Antibody Fv variants against a YdeI/OmpD-associated family protein

The target is a YdeI/OmpD-associated family protein from Lactobacillaceae: MSTAPLSSFEKNIPAVTELLAVDAELQTFFVALTPGYQREWARFIFGTKAQATKERHIEVMKTVFRAGYKSKRAYDSRPDK

The starting Fv, numbered sequentially along each chain, is: VH: QVQLQESGPGLVKPSETLSLTCTVSGFSISNSVYHWVRQAPGKGLEWLGVILSSGFTHYNTPFTSRLTISVDTSKNQFSLKLSSVTAADTAVYYCARMNSTYFDHWGQGTLVTVSS VL: EIVLTQSPDFQSVTPKEKVTITCRASQSVNKFLHWYQQKPDQSPKLLIKHVSESASGIPSRFSGSGSGTDFTLTINSLEAEDAATYYCQQGLIIPITFGQGTKLEIK

Here is the predicted structure of the unmutated complex.
């Protein structure tokens, strides 16, 4: 995962929104997040080099959103994990 | 084929709660995303909030203390309650379906007048 | 919050002329900019999505262009039925916001 600052991933937020376009609920969930959460997800996806890693991270993000969590940190710490 | 229809009282007294229902026909509301938007007479469009089929909601900042949006999947309906209304809440209220960040279907709108 | 500013607020136009309406965003909305038509006493109707994609059933005289913060809706040969108010909308960031509207009337 990249160690670049979160602010450098602001430009990747639209790309996250676009890749969720096939699922309106997931896309809307993402759009409703604060910019801070959005930048964290953008870094999680675009801060990796390997395409296979990006694809896996996209699926992790979708899983977290379907469970109703705004961040991977919250999802990983959920009570019934 | 998708149709959205707003319903509810057209006249509400100041300080009371405005309550509207949007009935969706032509498909299940579980498969889409719905918003409320309003328009004061002669004015522009103002986004109020969104609800997901999971029950997740997000409200526009001025309305966070007064607005409740809910969904009843068994009736294929979602609802709006706006408490403590004033004349400034007089508007046509629309429900709308969002697809890929744009609204592709709108209800016909219902005028709610706040008056003593 | 992203503010969308349309120009002009009002325009009186002659049929068959080209009409240009602009929408400027207070910050980049990328391609998540959409246009609606609202005739008197009617609901908004989607015209253009994602800057330049026509919605289903929209006449080809309507087109959209632009990127980032500056967007344009063009009506390339105005018809009398195009008298309406036009709104831009951004969908990149909650809260969803609309421009203040541009009212077109027929001379």
């Amino acid at each position: 995962m990249s160690t670049a600052p979160l602010s450098s991933f602001e430009k990747n937020i639209p790309a996250v929104t676009e890749l969720l376009a096939v699922d309106a609920e997931l896309q809307t969930f993402f759009v409703a997040l604060t910019p801070g959460y959005q930048r964290e997800w953008a870094r999680f996806i675009f801060g990796t080099k390997a395409q296979a890693t990006k694809e896996r991270h996209i699926e992790v993000m979708k899983t977290v959103f379907r469970a109703g969590y705004k961040s991977k940190r919250a999802y990983d710490s959920r009570p019934d994990k | 084929q998708v149709q959205l229809q707003e319903s509810g009282p057209g006249l509400v007294k100041p300080s009371e709660t405005l309550s509207l229902t949007c009935t969706v026909s032509g498909f299940s509301i579980s498969n889409s995303v719905y918003h409320w938007v309003r328009q004061a007479p002669g004015k522009g469009l103002e986004w109020l909030g969104v609800i997901l089929s999971s029950g997740f909601t997000h409200y526009n900042t001025p309305f966070t203390s007064r607005l409740t949006i809910s969904v009843d999947t068994s009736k294929n309906q979602f609802s709006l309650k706006l408490s403590s209304v004033t004349a400034a809440d007089t508007a046509v209220y629309y429900c709308a379906r969002m697809n890929s960040t744009y609204f592709d279907h709108w209800g016909q709108g219902t005028l709610v007048t706040v008056s003593s | 919050e992203i503010v969308l500013t349309q120009s002009p607020d009002f325009q009186s136009v002659t049929p068959k002329e080209k009409v240009t309406i602009t929408c400027r965003a207070s910050q980049s909305v990328n391609k998540f900019l959409h246009w609606y038509q609202q005739k008197p006493d009617q609901s908004p109707k989607l015209l253009i999505k994602h800057v330049s994609e026509s919605a289903s059933g929209i006449p080809s005289r309507f087109s959209g262009s632009g990127s980032g913060t500056d967007f344009t809706l063009t009506i390339n040969s105005l018809e009398a039925e195009d008298a309406a108010t036009y709104y831009c909308q951004q969908g990149l960031i909650i809260p969803i916001t609309f421009g203040q509207g541009t009212k077109l009337e027929i001379k």

Every structure and every effect on binding described here is a computational prediction, not a measurement.

The first mutant carries heavy Ser53Arg, and the modelled interface deteriorates sharply against the starting design, which serves as the baseline. The serine, in CDR-H2, hydrogen-bonds to target Glu25 through both backbone and side chain. The mutant has no reliable bound structure. Although arginine complements the charge of glutamate, it is probably too long to reproduce that close arrangement.

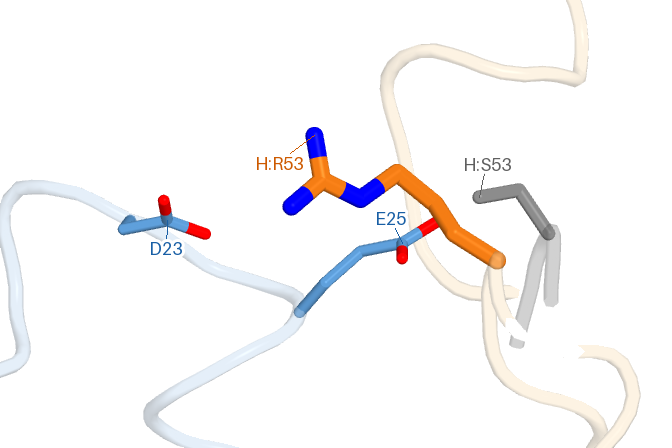
Heavy Ser53Arg is overlaid on the baseline pose near target Asp23 and Glu25, with the old side chain gray, the new one orange and target residues blue. Here and below, any dashes link polar atoms that lie close in one sampled model; the text goes by what most predictions agree on, which may be fewer bonds.

Light Asn30Met, in CDR-L1, is computed to be strongly unfavorable. The asparagine rests against target Pro14, whereas with methionine the placement of the Fv becomes uncertain. A short polar side chain may suit this spot better than a long, flexible, nonpolar one.

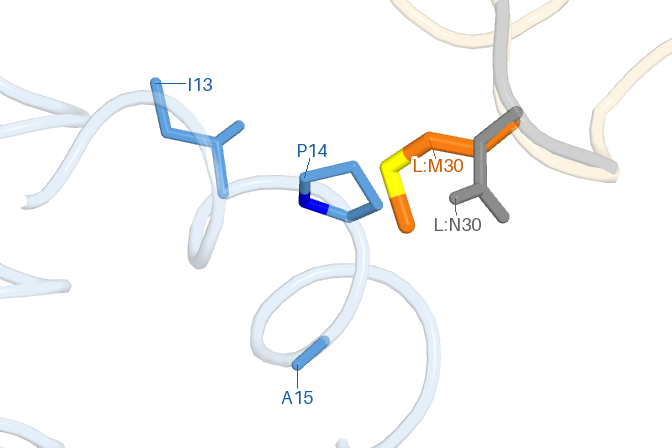
Light Asn30Met is superimposed on the baseline pose beside target Ile13, Pro14 and Ala15.

With heavy Ser32Pro and heavy Leu52Met together, the modelled interface deteriorates badly. The serine in CDR-H1 only grazes target Glu25, while the leucine in CDR-H2 lies against target Glu25, Thr28 and Phe29. No dependable complex emerges for the pair. Proline could distort its loop, or methionine could fit less snugly than branched leucine, but the two effects cannot be separated.

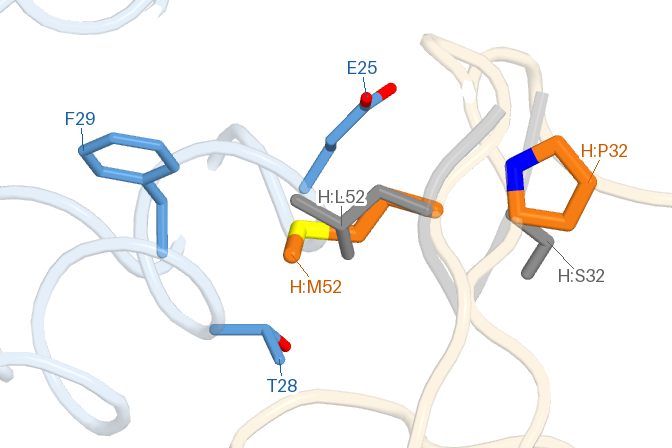
Heavy Ser32Pro and Leu52Met are shown with target Glu25, Thr28 and Phe29.

Pairing heavy Val33Lys with heavy Ser100Tyr is computed to be highly unfavorable. In the baseline, the CDR-H1 valine sits against target Ala24, Glu25 and Thr28, and the CDR-H3 serine brushes target Ala21 and Gln27. The mutant's contacts are too uncertain to read. Both swaps add bulk and lysine puts a charge at a packing position, so either could be responsible.

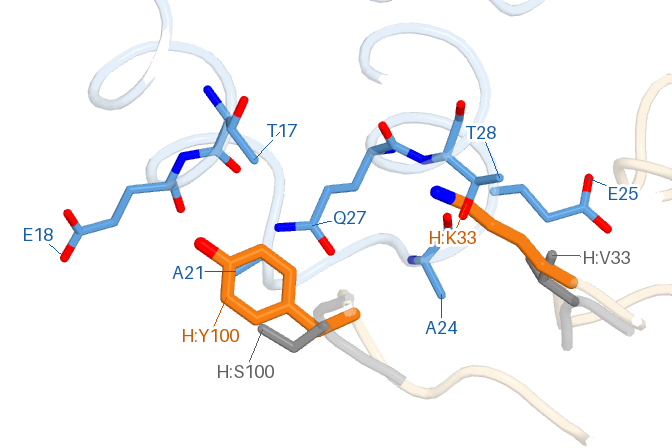
Heavy Val33Lys and Ser100Tyr are overlaid on the baseline pose near target Ala21, Ala24, Glu25, Gln27 and Thr28.

Heavy Val33Leu on its own makes the modelled interface deteriorate severely. Valine's fit against target Ala24, Glu25 and Thr28 gives way to an ill-defined binding mode. Leucine is also hydrophobic and only one carbon larger, which suggests that this position depends on valine's compact, beta-branched shape.

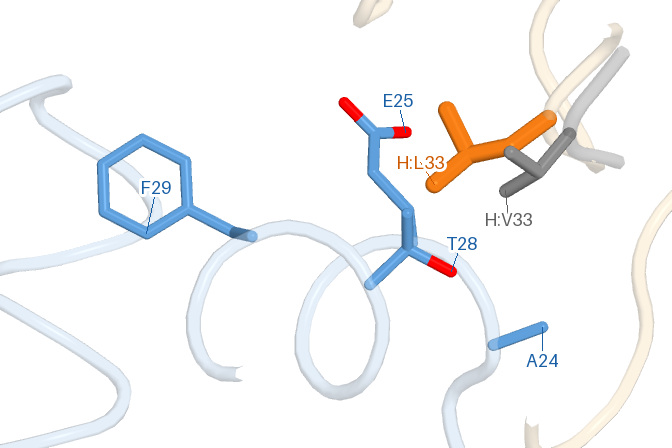
Heavy Val33Leu appears with target Ala24, Glu25, Thr28 and Phe29.

The heavy Ser53Phe mutant is computed to be very unfavorable. It removes the hydroxyl that bonds to target Glu25, and the Fv can no longer be placed with certainty. Taken with the arginine mutant, this points to a need for a small hydrogen-bond donor beside the glutamate.

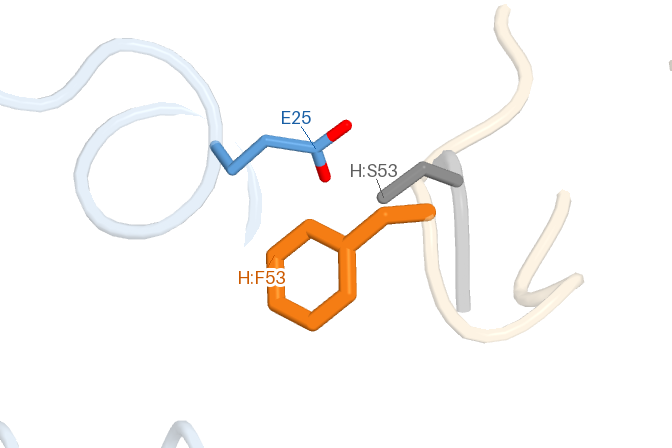
Heavy Ser53Phe is drawn with target Glu25.

Heavy Ser54Asn leaves the modelled interface essentially unchanged. This CDR-H2 serine makes only marginal contact with target Glu25, and the asparagine has no consistent partner on the target, so there seems to be little to gain or lose. The baseline keeps its serine.

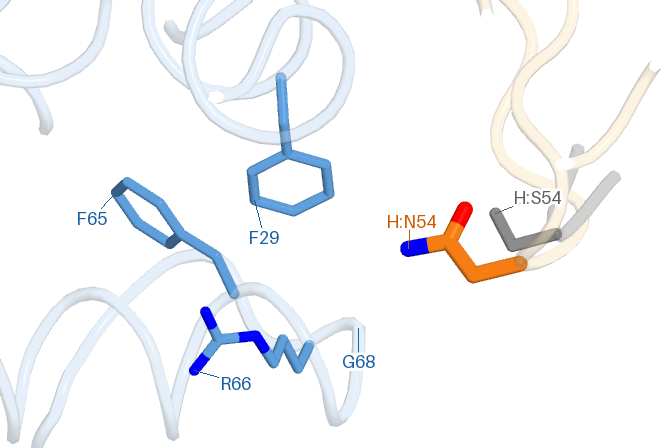
Heavy Ser54Asn is shown with target Phe29, Phe65, Arg66 and Gly68.

With heavy His58Arg, also in CDR-H2, the modelled interface improves. Histidine leans on target Ala32, and arginine keeps that contact while adding a hydrogen bond to the alanine's backbone. Its longer reach and guanidinium donors are well suited to a backbone carbonyl, which plausibly explains the gain. This mutant becomes the baseline.

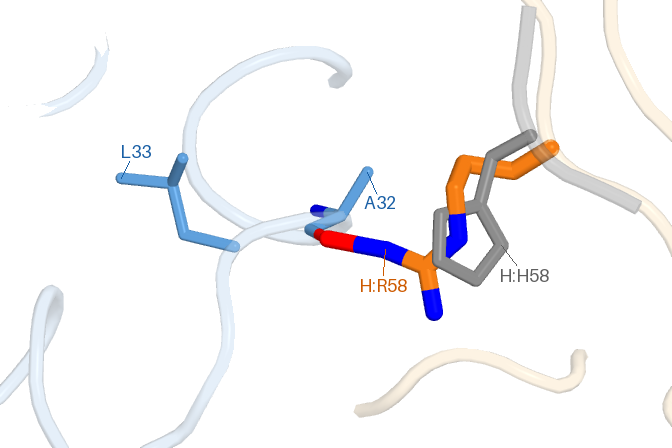
Heavy His58Arg appears beside target Ala32 and Leu33.

Combining heavy Ser100Gly with light Gly91Ala is computed to be strongly unfavorable. Both original residues meet the target only lightly, the serine at Ala21 and Gln27 and the CDR-L3 glycine at Val31, and the mutant yields no trustworthy pose. Such faint contacts do not explain so large an effect. Adding or removing a glycine may alter loop shape, but neither swap is tested alone.

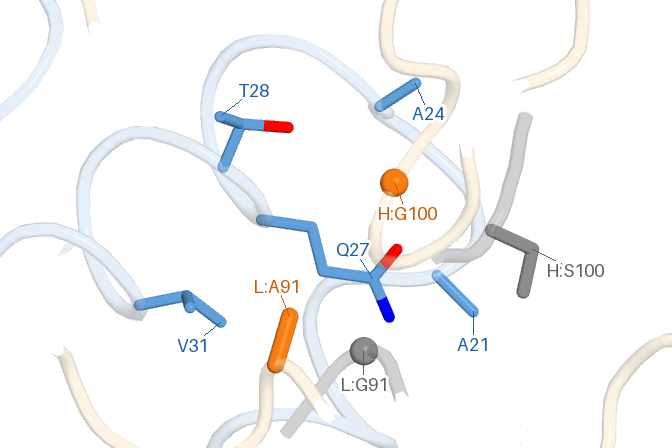
Heavy Ser100Gly and light Gly91Ala are drawn with target Ala21, Ala24, Gln27, Thr28 and Val31.

The modelled interface deteriorates steeply with heavy Arg58Leu. Leucine's side chain cannot replace arginine's hydrogen bond to the backbone of target Ala32, and the bound arrangement becomes uncertain. Since histidine also supports a defined complex without that bond, polarity or shape probably matters here as well.

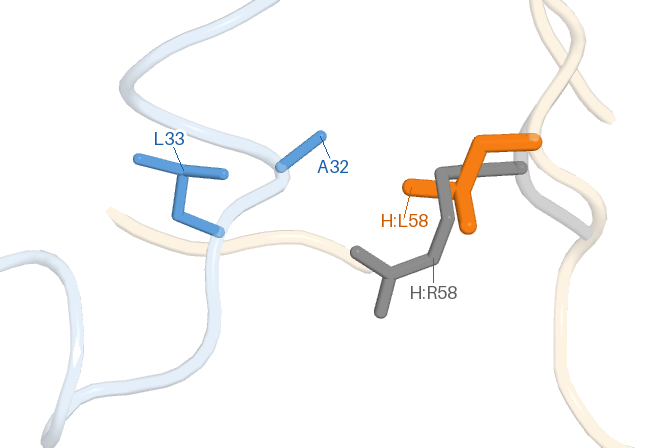
Heavy Arg58Leu is shown next to target Ala32 and Leu33.

Heavy Leu52Lys is computed to be unfavorable by a wide margin. Leucine nestles against target Glu25, Thr28 and Phe29, whereas the lysine mutant has no well-defined pose. The cost of burying a charge by the phenylalanine may outweigh any attraction to the glutamate. Like the earlier methionine, lysine also lacks leucine's branch.

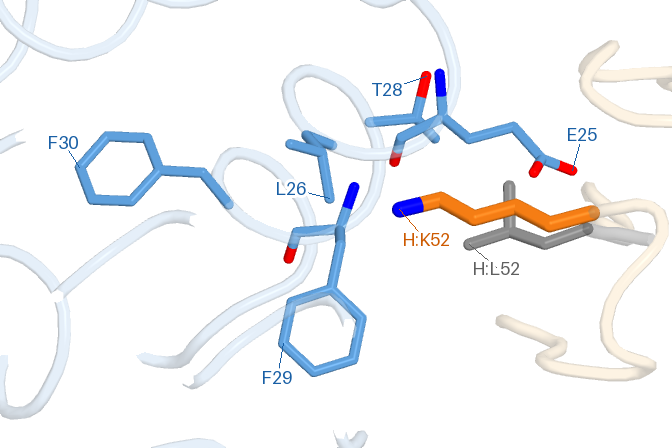
Heavy Leu52Lys is superimposed on the baseline pose among target Glu25, Leu26, Thr28, Phe29 and Phe30.

Light Ile94Met, in CDR-L3, is computed to be favorable. Both side chains lie against target Val31 and Ala32, so the contacts alone do not account for the difference. Flexible methionine may settle more closely onto this small nonpolar patch. The swap joins heavy Arg58 in the baseline.

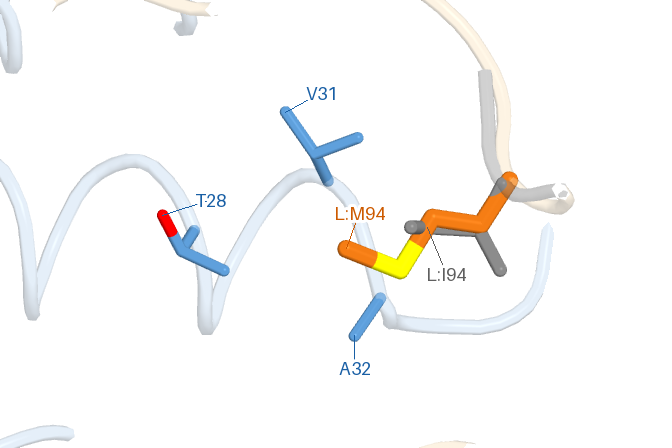
Light Ile94Met appears with target Thr28, Val31 and Ala32.

In the heavy Ser32Tyr mutant, the modelled interface deteriorates greatly. Serine and tyrosine both just skim target Glu25, leaving the result unexplained by contacts. The large ring might disturb CDR-H1 and with it the neighboring heavy Val33.

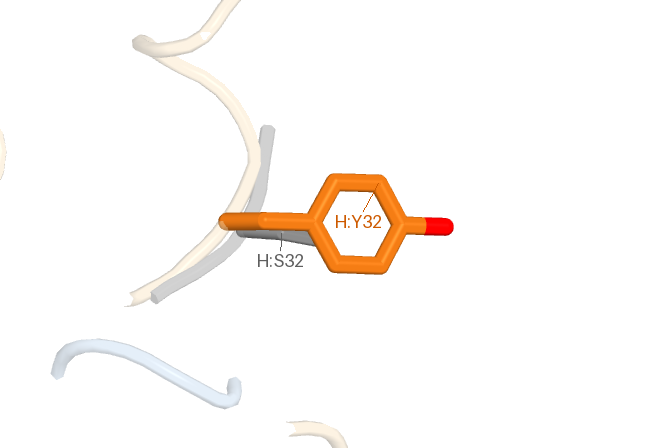
Heavy Ser32Tyr is shown with no target residue near enough to be drawn.

Light Phe32His, in CDR-L1, is computed to be highly unfavorable. Phenylalanine covers target Pro14, Thr17 and Glu18, while histidine gives up that packing and hydrogen-bonds to the glutamate. The polar bond apparently does not repay the loss of a broad hydrophobic contact along the helix.

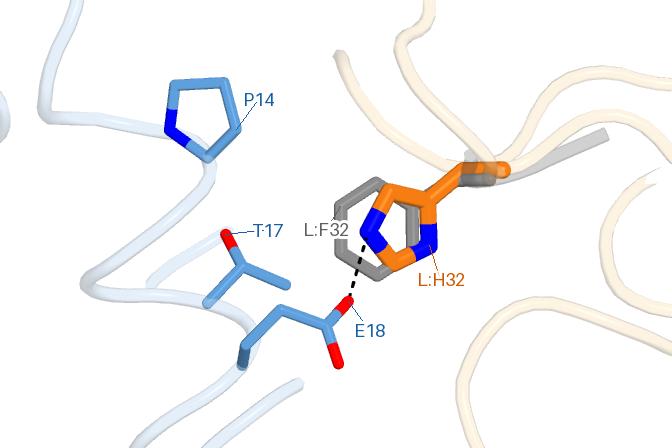
Light Phe32His is drawn against target Pro14, Thr17 and Glu18.

Introducing light Ile93Asp in CDR-L3 makes the modelled interface deteriorate sharply. Isoleucine has a glancing contact with target Val31, and aspartate has similarly faint ones with target Val31, Leu33 and Gln38. These say little about the cause, though a carboxylate near nonpolar residues may shed water without gaining a bonding partner.

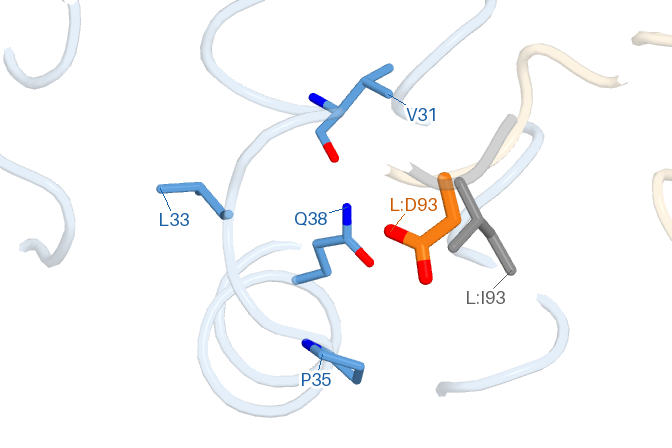
Light Ile93Asp appears with target Val31, Leu33, Pro35 and Gln38.

When heavy Ser32Asn and heavy Asn99Pro are made together, the modelled interface improves. Heavy Asn32 grazes target Glu25 much as serine does. In CDR-H3, heavy Asn99 has no lasting target contact, while proline lightly meets target Ala21, Ala24 and Gln27, and the adjacent heavy Ser100 gains a hydrogen bond to target Gln27. Proline may hold the loop in a shape that presents this serine, but neither swap can be credited alone. Both are carried forward.

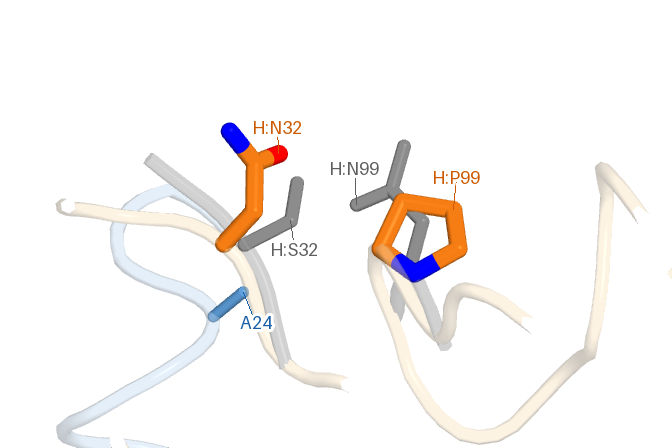
Heavy Ser32Asn and Asn99Pro are shown with target Ala24.

The best design overall carries heavy Ser32Asn, His58Arg and Asn99Pro together with light Ile94Met. Its modelled interface is greatly improved over the start and is predicted with confidence.

Its sequence is: VH: QVQLQESGPGLVKPSETLSLTCTVSGFSISNNVYHWVRQAPGKGLEWLGVILSSGFTRYNTPFTSRLTISVDTSKNQFSLKLSSVTAADTAVYYCARMPSTYFDHWGQGTLVTVSS VL: EIVLTQSPDFQSVTPKEKVTITCRASQSVNKFLHWYQQKPDQSPKLLIKHVSESASGIPSRFSGSGSGTDFTLTINSLEAEDAATYYCQQGLIMPITFGQGTKLEIK

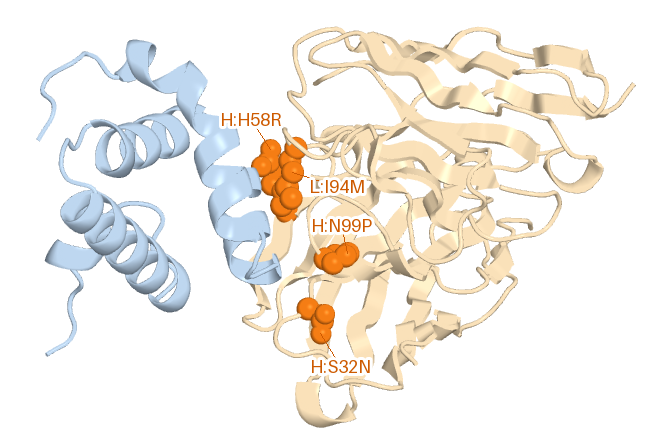
The whole final complex is shown with the target pale blue, the Fv pale orange and the side chains that differ from the start as orange spheres.

Against this target, the predictions favor a binder that fits closely along the helical surface from Pro14 to Ala32. On the heavy chain, that means compact Val33 and branched Leu52 around target Glu25 and Thr28, supported by heavy Val50 on target Thr28 and aromatic heavy Phe56 on target Phe29 and Ala32. On the light chain, they favor a hydrophobic ring at position 32, a short polar residue at 30 and methionine at 94. Light Leu92 adds packing on target Pro14, and light Lys31 forms a salt bridge with target Glu18.

The favored hydrogen bonds accompany this packing. Small heavy Ser53 engages target Glu25, which in the final model also has a backbone hydrogen bond with heavy Asn31. Heavy Arg58 supplies a long donor to the backbone of target Ala32, and heavy Ser100 reaches target Gln27 when heavy Asn32 and Pro99 are both present.

The predictions disfavor extra bulk at heavy 33 and 53, tyrosine at heavy 32, lysine at heavy 52, leucine at heavy 58, methionine at light 30 and aspartate at light 93. More generally, they favor adding a hydrogen bond while keeping the existing packing, as at heavy 58, over trading packing for one, as at light 32.